# Substitutions in a nanobody against an Enterobacterales head decoration protein

Target, the head decoration protein from Enterobacterales: MSEEVLTYFQPLGDSDPVYTARGAADLSAATPALTPLMLNETGKLVAWDGTKAGTAVGLLALSVADSATQVTYFKSGSWRLEDIQWPHGVSDEHLKRNAFVGTALSVV

Starting nanobody, numbered sequentially along the chain: QVQLVETGGGLVQPGGSLRLSCTASGFTISETIMRWVRQAPGKGLEWLSGIITFIGRTTYADSVKGRFTISRDNAKNTLYLQMNSLQPDDTAVYFCAANKNLGGYIQLNSLENDYWGQGTQVTVSS

Computed backbone of the complex, before any changes:
């Protein structure tokens, strides 16, 4: 379908504005928008690995087709649990809900 | 050369529906903020709806929420506004607008835009 009706991407009651930024990244694979991001050991953005709460720092805003050394990502906003593109194998709901603790991002 | 062209306006009776289209050229809408704005006779600009095209987040002014639906087709480079339950107070020139500047604060209910269309007239009258 080439036309989208986007009602299910809009969280109920979410009127907060969002803040985007560009950042240095080390993405080596296709990465969809709304993938959680973390910093690697050299300070570059990579997909969040899902191993520890409070270690995600943003959500990818513009998808990456195959690789990227710079990305655009969200630093704030309220985001529904079901809309976020969580890493494979992460089923623990408390890790997901607490992924962004300490940031301006909320999982709702 | 950037251009936004609105189509689909016209005369409609109260309670009727119209679908507006806005086709962009000279840029792609898929990485932008797009908005619908109207101007009734003798009045200022009124923001109606906005969309973050790359994630699909939408917002609506209270005056149109539940009656109007913003959507887009990134492949056709086109923004849409489905307008239902139209009333005489909806009579206005309807503009499509775009902001390409990402990075920083995004507020969908803004009149701050890089590009504006010429507008299409919608008249709701018996």
């Amino acid at each position: 379908m080439s036309e989208e009706v986007l009602t299910y991407f809009q969280p109920l009651g979410d009127s907060d504005p969002v803040y985007t930024a560009r950042g240095a990244a080390d993405l080596s694979a296709a990465t969809p928008a709304l993938t959680p991001l973390m910093l690697n050991e050299t300070g570059k953005l990579v997909a969040w690995d899902g191993t520890k709460a409070g270690t995600a720092v943003g959500l990818l805003a513009l998808s990456v087709a195959d690789s990227a050394t710079q990305v655009t990502y969200f630093k704030s906003g309220s985001w529904r649990l079901e809309d976020i593109q969580w890493p494979h194998g992460v089923s623990d709901e408390h890790l997901k809900r607490n992924a962004f603790v300490g940031t301006a991002l909320s999982v709702v | 050369q950037v251009q936004l062209v609105e189509t689909g306006g016209g005369l409609v009776q109260p309670g009727g529906s119209l679908r507006l289209s806005c086709t962009a050229s000279g840029f792609t809408i898929s990485e932008t903020i797009m908005r619908w704005v109207r101007q009734a006779p003798g009045k200022g600009l009124e923001w109606l709806s906005g969309i973050i095209t790359f994630i699909g987040r939408t917002t609506y002014a209270d005056s149109v929420k539940g009656r109007f639906t913003i959507s887009r087709d990134n492949a056709k480079n086109t923004l849409y506004l489905q307008m239902n339950s139209l009333q005489p107070d909806d009579t206005a020139v309807y503009f499509c607008a775009a902001n390409k500047n990402l990075g920083g604060y995004i507020q969908l209910n803004s009149l701050e835009n890089d590009y504006w269309g010429q507008g299409t007239q919608v008249t709701v009258s018996s």

All structures and binding effects described here were computed by structure prediction, not measured in a laboratory.

## Valine in place of Ile55 and arginine in place of Tyr105

With these two substitutions, the predicted interface became much stronger, and the variant became the best design so far. In CDR2, the smaller Val55 kept isoleucine's hydrophobic contacts with target Leu34, Phe74 and Trp79. In CDR3, Tyr105 had only grazed target Pro17, Val18 and Tyr19, whereas Arg105 packed against Pro17 and Tyr19 and hydrogen-bonded to the latter. That closer fit may explain the gain, although the substitutions were not separated here.

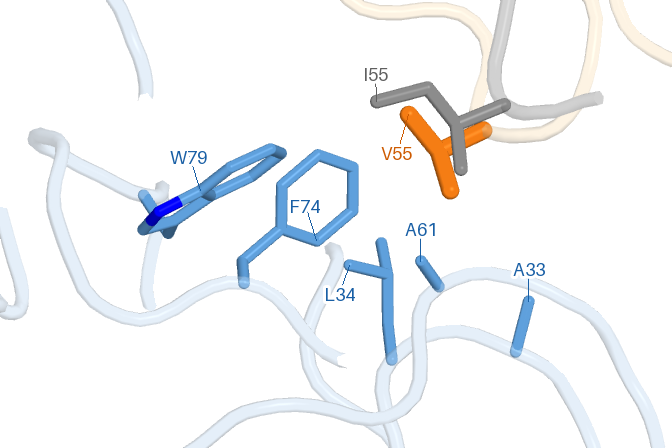
Valine (orange) in place of Ile55 (gray), with target residues including Leu34, Phe74 and Trp79 in blue. In every panel, a dashed line is a polar contact in that particular model; the discussion ignores those that don't recur across predictions.

## Leucine in place of Phe54 and aspartate in place of Arg105

Once both were in the sequence, predicted affinity was much lower. Phe54 in CDR2 had rested on target Ala61 and Leu62, and Arg105 on target Pro17 and Tyr19. The variant could not be placed reliably, and losing the aromatic ring, the long arginine side chain or both may have been responsible.

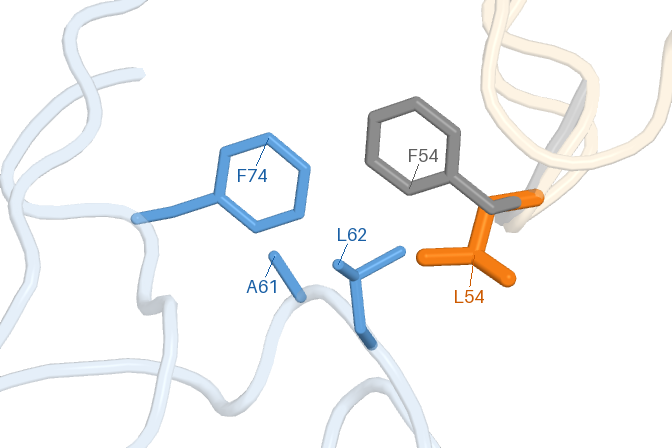
Leucine in place of Phe54, overlaid on the earlier pose beside target Ala61, Leu62 and Phe74.

## Methionine in place of Ile52

Relative to the best design so far, this CDR2 substitution was predicted to favor complex formation, and it was carried forward. Ile52 had contacted target Phe74, while the longer, more flexible methionine also reached target Val18, plausibly filling the hydrophobic space between them. The backbones of binder Leu102 and Gly104 gained hydrogen bonds to target Thr20, although Arg105 lost its hydrogen bond to target Tyr19.

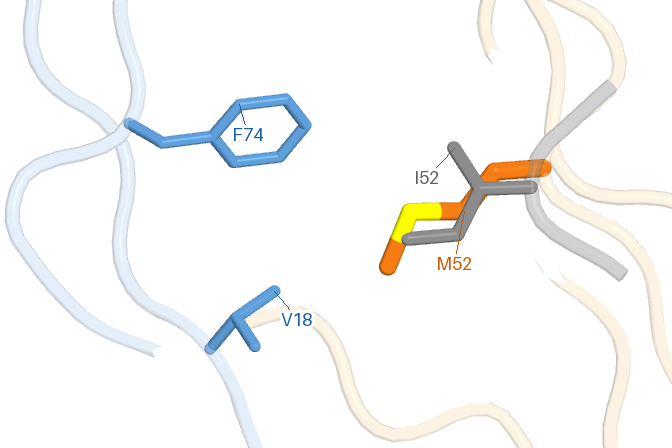
Methionine in place of Ile52, with target Val18 and Phe74.

## Phenylalanine in place of Arg105

Under this substitution, the modelled interface became weaker. Phenylalanine lay against target Pro17 and Tyr19 as arginine had, but the nanobody shifted on the target. An aromatic ring might have seemed a natural partner for proline and tyrosine, and the contacts alone did not explain the loss.

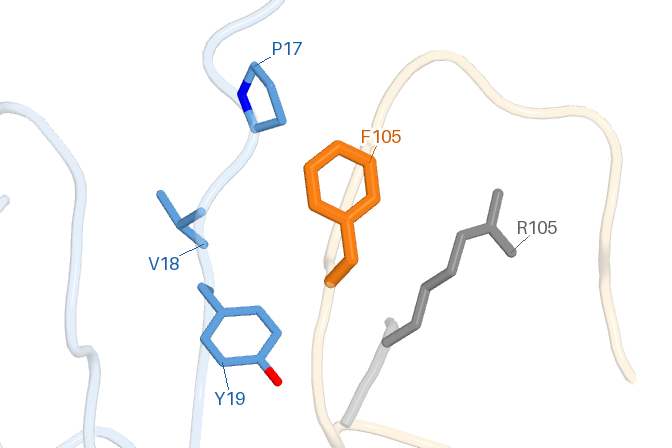
Phenylalanine in place of Arg105, with target Pro17, Val18 and Tyr19.

## Proline in place of Arg105

With proline at this position, affinity was expected to be lower. The compact ring kept contact with target Tyr19 but not Pro17, and a new hydrogen bond from binder Gln107 to the backbone of target Ser15 apparently did not compensate. Proline may also have constrained CDR3 where it paired with the target's strand.

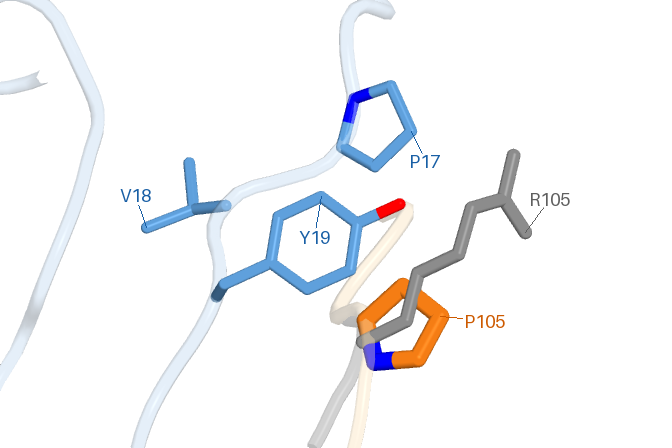
Proline in place of Arg105, with target Pro17, Val18 and Tyr19.

## Tyrosine in place of Val55 and serine in place of Asn109

Compared with the best design so far, this pair was predicted to strongly disfavor complex formation. Val55 had sat against target Leu34, Phe74 and Trp79, whereas Asn109 in CDR3 had only brushed target Ser15. No dependable binding arrangement emerged. Crowding by the bulky tyrosine was a plausible cause, but a contribution from serine could not be excluded.

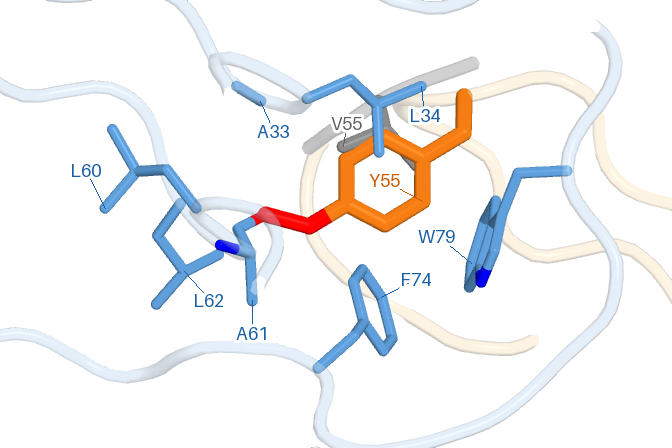
Tyrosine in place of Val55, among target residues including Leu34, Leu62, Phe74 and Trp79.

## Serine in place of Ile106

Under this CDR3 substitution, the computed interface became much weaker. Serine preserved the backbone hydrogen bond with target Val18 but lost isoleucine's packing against target Thr20. Backbone pairing therefore seemed insufficient without a substantial nonpolar side chain covering the target strand.

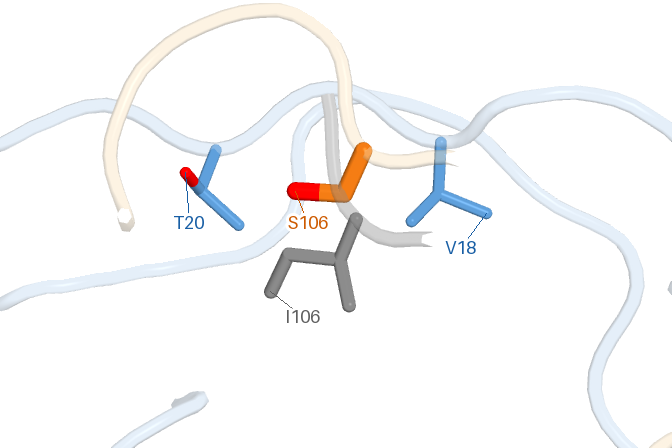
Serine in place of Ile106, with target Val18 and Thr20.

## Isoleucine in place of Glu31

Once isoleucine occupied this CDR1 position, predicted affinity was much lower. Glu31 had leaned on target Leu62, and the variant's position on the target was uncertain. A nonpolar neighbor thus did not guarantee that a nonpolar replacement would fit. Isoleucine's branching near the backbone, or its lack of a polar tip, may have been the difficulty.

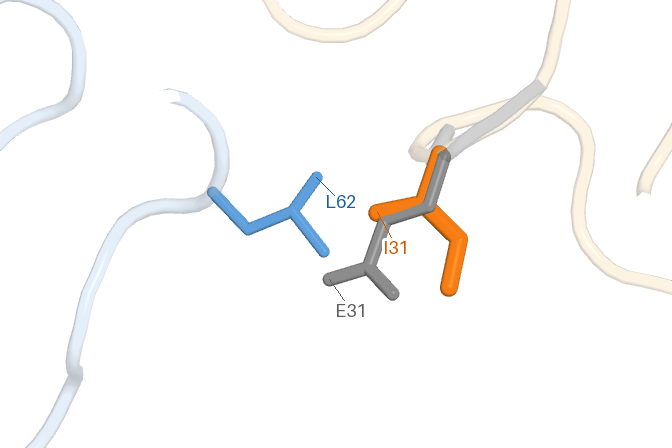
Isoleucine in place of Glu31, overlaid on the earlier pose beside target Leu62.

## Isoleucine in place of Leu102

This CDR3 substitution was predicted to favor complex formation, and the variant became the best design so far. Both residues packed against target Leu62 and hydrogen-bonded through the backbone to target Thr20. The unchanged contacts did not account for the gain, though isoleucine's preference for an extended backbone may have helped.

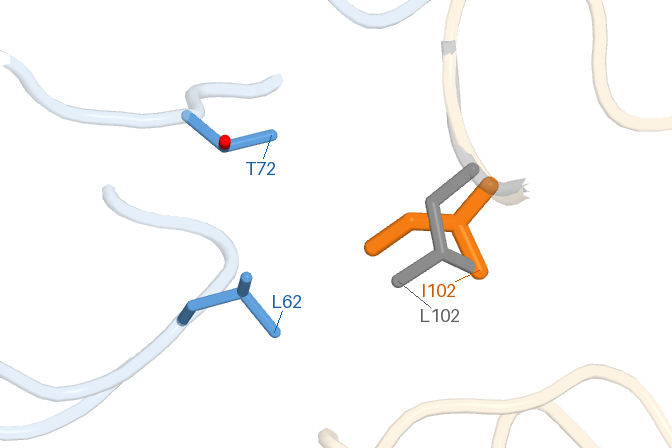
Isoleucine in place of Leu102, with target Leu62 and Thr72.

## Proline in place of Arg105, alongside Ile102

With proline introduced into the updated design, the predicted interface again became weaker. As before, contact with target Tyr19 remained and that with Pro17 disappeared. This time the nanobody also moved, and its Ile106 no longer packed against target Val18, suggesting that proline disturbed the neighboring part of the loop.

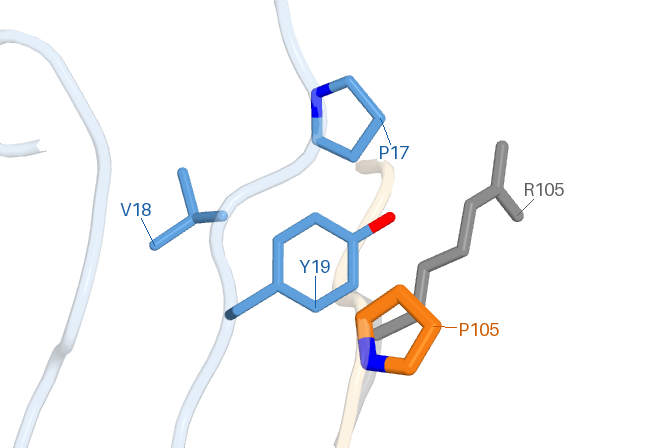
Proline in place of Arg105 near target Pro17, Val18 and Tyr19, with the previous binder overlaid on the new pose.

## Glutamine in place of Glu31

Once glutamine was in the sequence, expected affinity was essentially unchanged, and Glu31 was retained. Glutamine, similar in shape but uncharged, met target Leu62 as glutamate had. Taken with the isoleucine result, this suggested that shape or polarity mattered more here than negative charge.

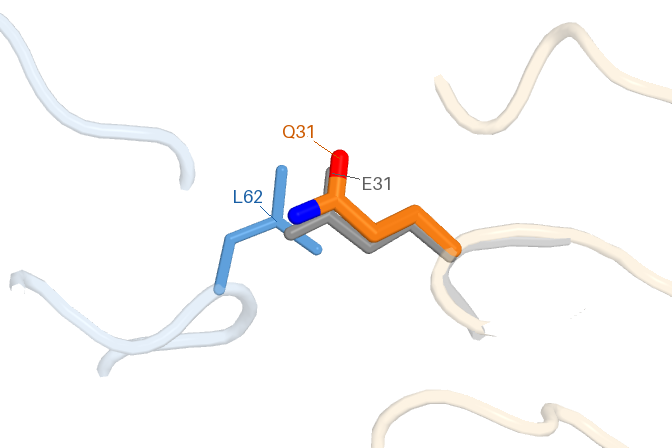
Glutamine in place of Glu31 near target Leu62, with the previous binder overlaid on the new pose.

## Glutamate in place of Val55

Relative to the best design so far, glutamate was computed to strongly disfavor complex formation. Val55 had contacted target Leu34 and Phe74, and the variant yielded no reliable complex. Burying a carboxylate against these nonpolar residues would probably have stripped it of water without supplying a compensating partner.

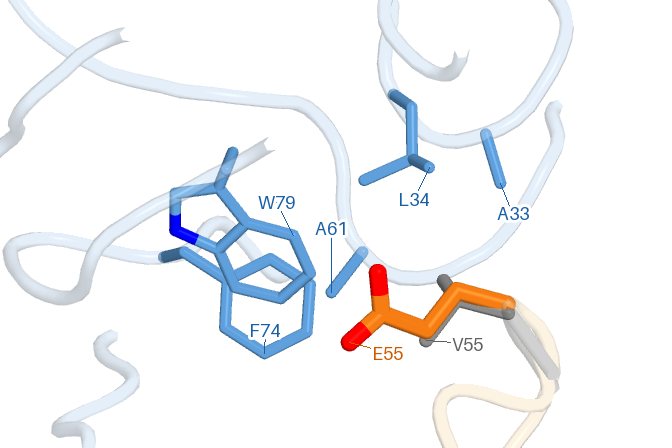
Glutamate in place of Val55, overlaid on the earlier pose near target Leu34, Phe74 and Trp79.

## Isoleucine in place of Val55

Under this return to the starting residue, the modelled interface became neither appreciably stronger nor weaker, and Val55 stayed. Isoleucine kept the contacts with target Leu34 and Phe74, reached Trp79 and formed a backbone hydrogen bond to target Tyr8, all without evident benefit. This near equivalence pointed to Arg105 as the likelier source of the first variant's gain.

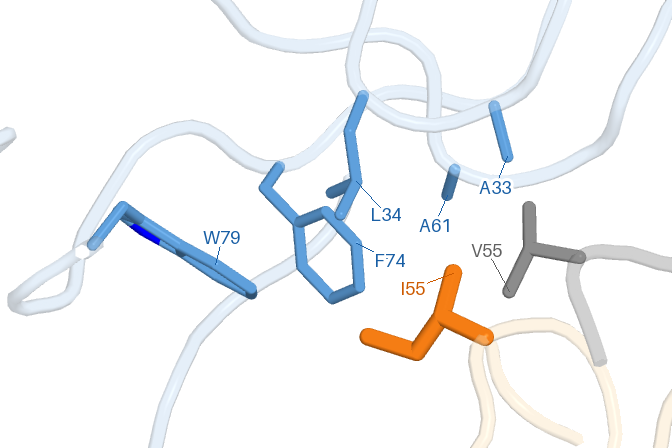
Isoleucine in place of Val55, with target residues including Leu34, Phe74 and Trp79.

## Serine in place of Ile106 and methionine in place of Gln107

With both CDR3 substitutions present, predicted affinity was much lower. Ser106 kept the backbone hydrogen bond to target Val18 but lost the packing against it, Met107 contacted target Pro17 as glutamine had, and the nanobody shifted. Serine alone had caused a large loss earlier, so it could have sufficed here, leaving methionine's effect unresolved.

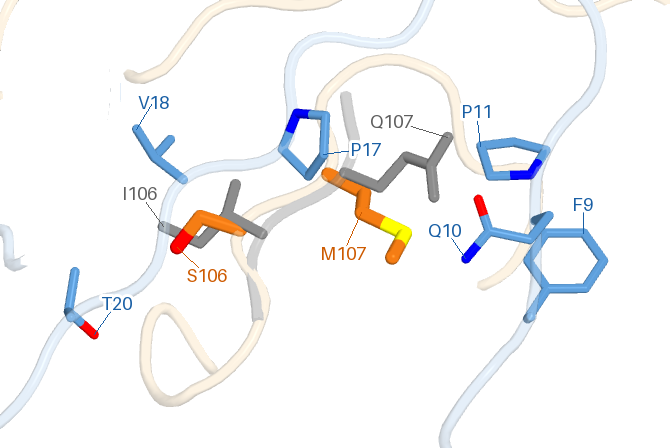
Serine in place of Ile106 and methionine in place of Gln107 near target Pro17, Val18 and Thr20, with the previous binder overlaid on the new pose.

## Isoleucine in place of Val55 and aspartate in place of Arg105

Against the best design so far, this pair was predicted to strongly disfavor complex formation. Ile55 added target Trp79 to valine's contacts, while Asp105 retained target Tyr19 but lost Pro17. Because isoleucine alone had been about neutral, aspartate was the probable cause, through its shorter reach, its opposite charge or both.

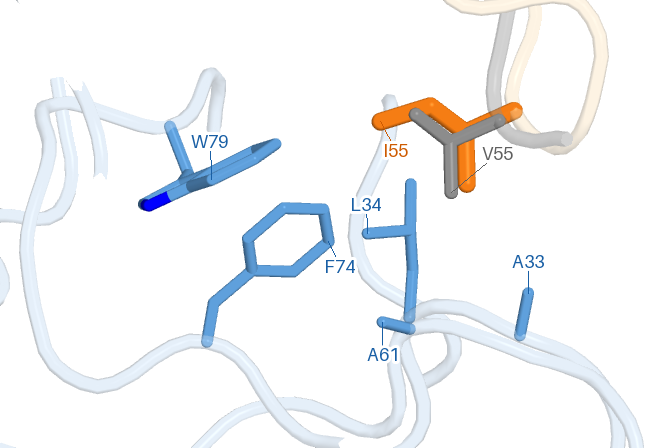
Isoleucine in place of Val55 in the paired variant, near target Leu34, Phe74 and Trp79.

## Tyrosine in place of Phe54

Under this substitution, the predicted interface became much weaker. Phe54 had packed against target Ala61, Leu62 and Phe74, whereas tyrosine retained only Leu62. The added hydroxyl presumably lacked room or a polar partner on this hydrophobic surface and displaced the ring.

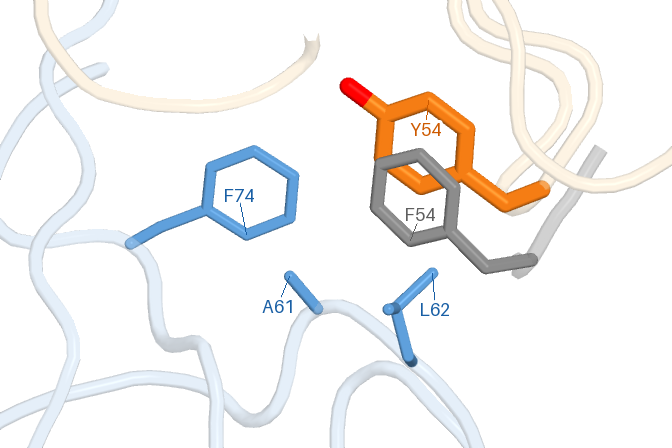
Tyrosine in place of Phe54, with target Ala61, Leu62 and Phe74.

## The resulting design and the target's preferences

The best design overall carried methionine in place of Ile52, valine in place of Ile55, isoleucine in place of Leu102 and arginine in place of Tyr105. Its interface was modelled with confidence, and it was predicted to bind much better than the starting nanobody.

Final sequence: QVQLVETGGGLVQPGGSLRLSCTASGFTISETIMRWVRQAPGKGLEWLSGIMTFVGRTTYADSVKGRFTISRDNAKNTLYLQMNSLQPDDTAVYFCAANKNIGGRIQLNSLENDYWGQGTQVTVSS

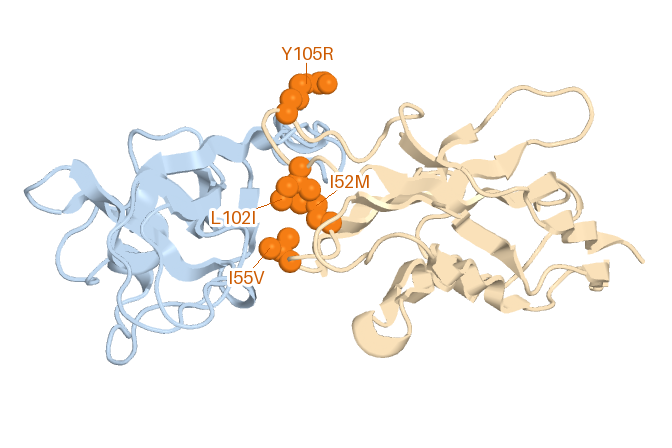
The whole final complex, with the target in pale blue, the nanobody in pale orange and the substituted side chains as orange spheres.

The predictions favored a binder that covered the target's hydrophobic patch with CDR2 and paired CDR3 with the target backbone at Val18 and Thr20. Against target Leu34, Ala61, Leu62 and Phe74, they favored closely fitting nonpolar side chains: methionine at binder position 52, phenylalanine at 54 and valine or isoleucine at 55. Binder Arg57 contacted target Ser78 and Trp79 but was never varied. In CDR3, isoleucine was preferred at 102 and 106, with a long arginine at 105 lying against target Pro17 and Tyr19. Position 31 in CDR1 accepted a flexible, polar glutamate or glutamine.

The predictions argued against isoleucine at 31, a ring hydroxyl at 54, negative charge at 55, phenylalanine, proline or aspartate at 105, and a small polar residue at 106. Leucine at 54 and tyrosine at 55 were also suspect, although each was tested only alongside another substitution.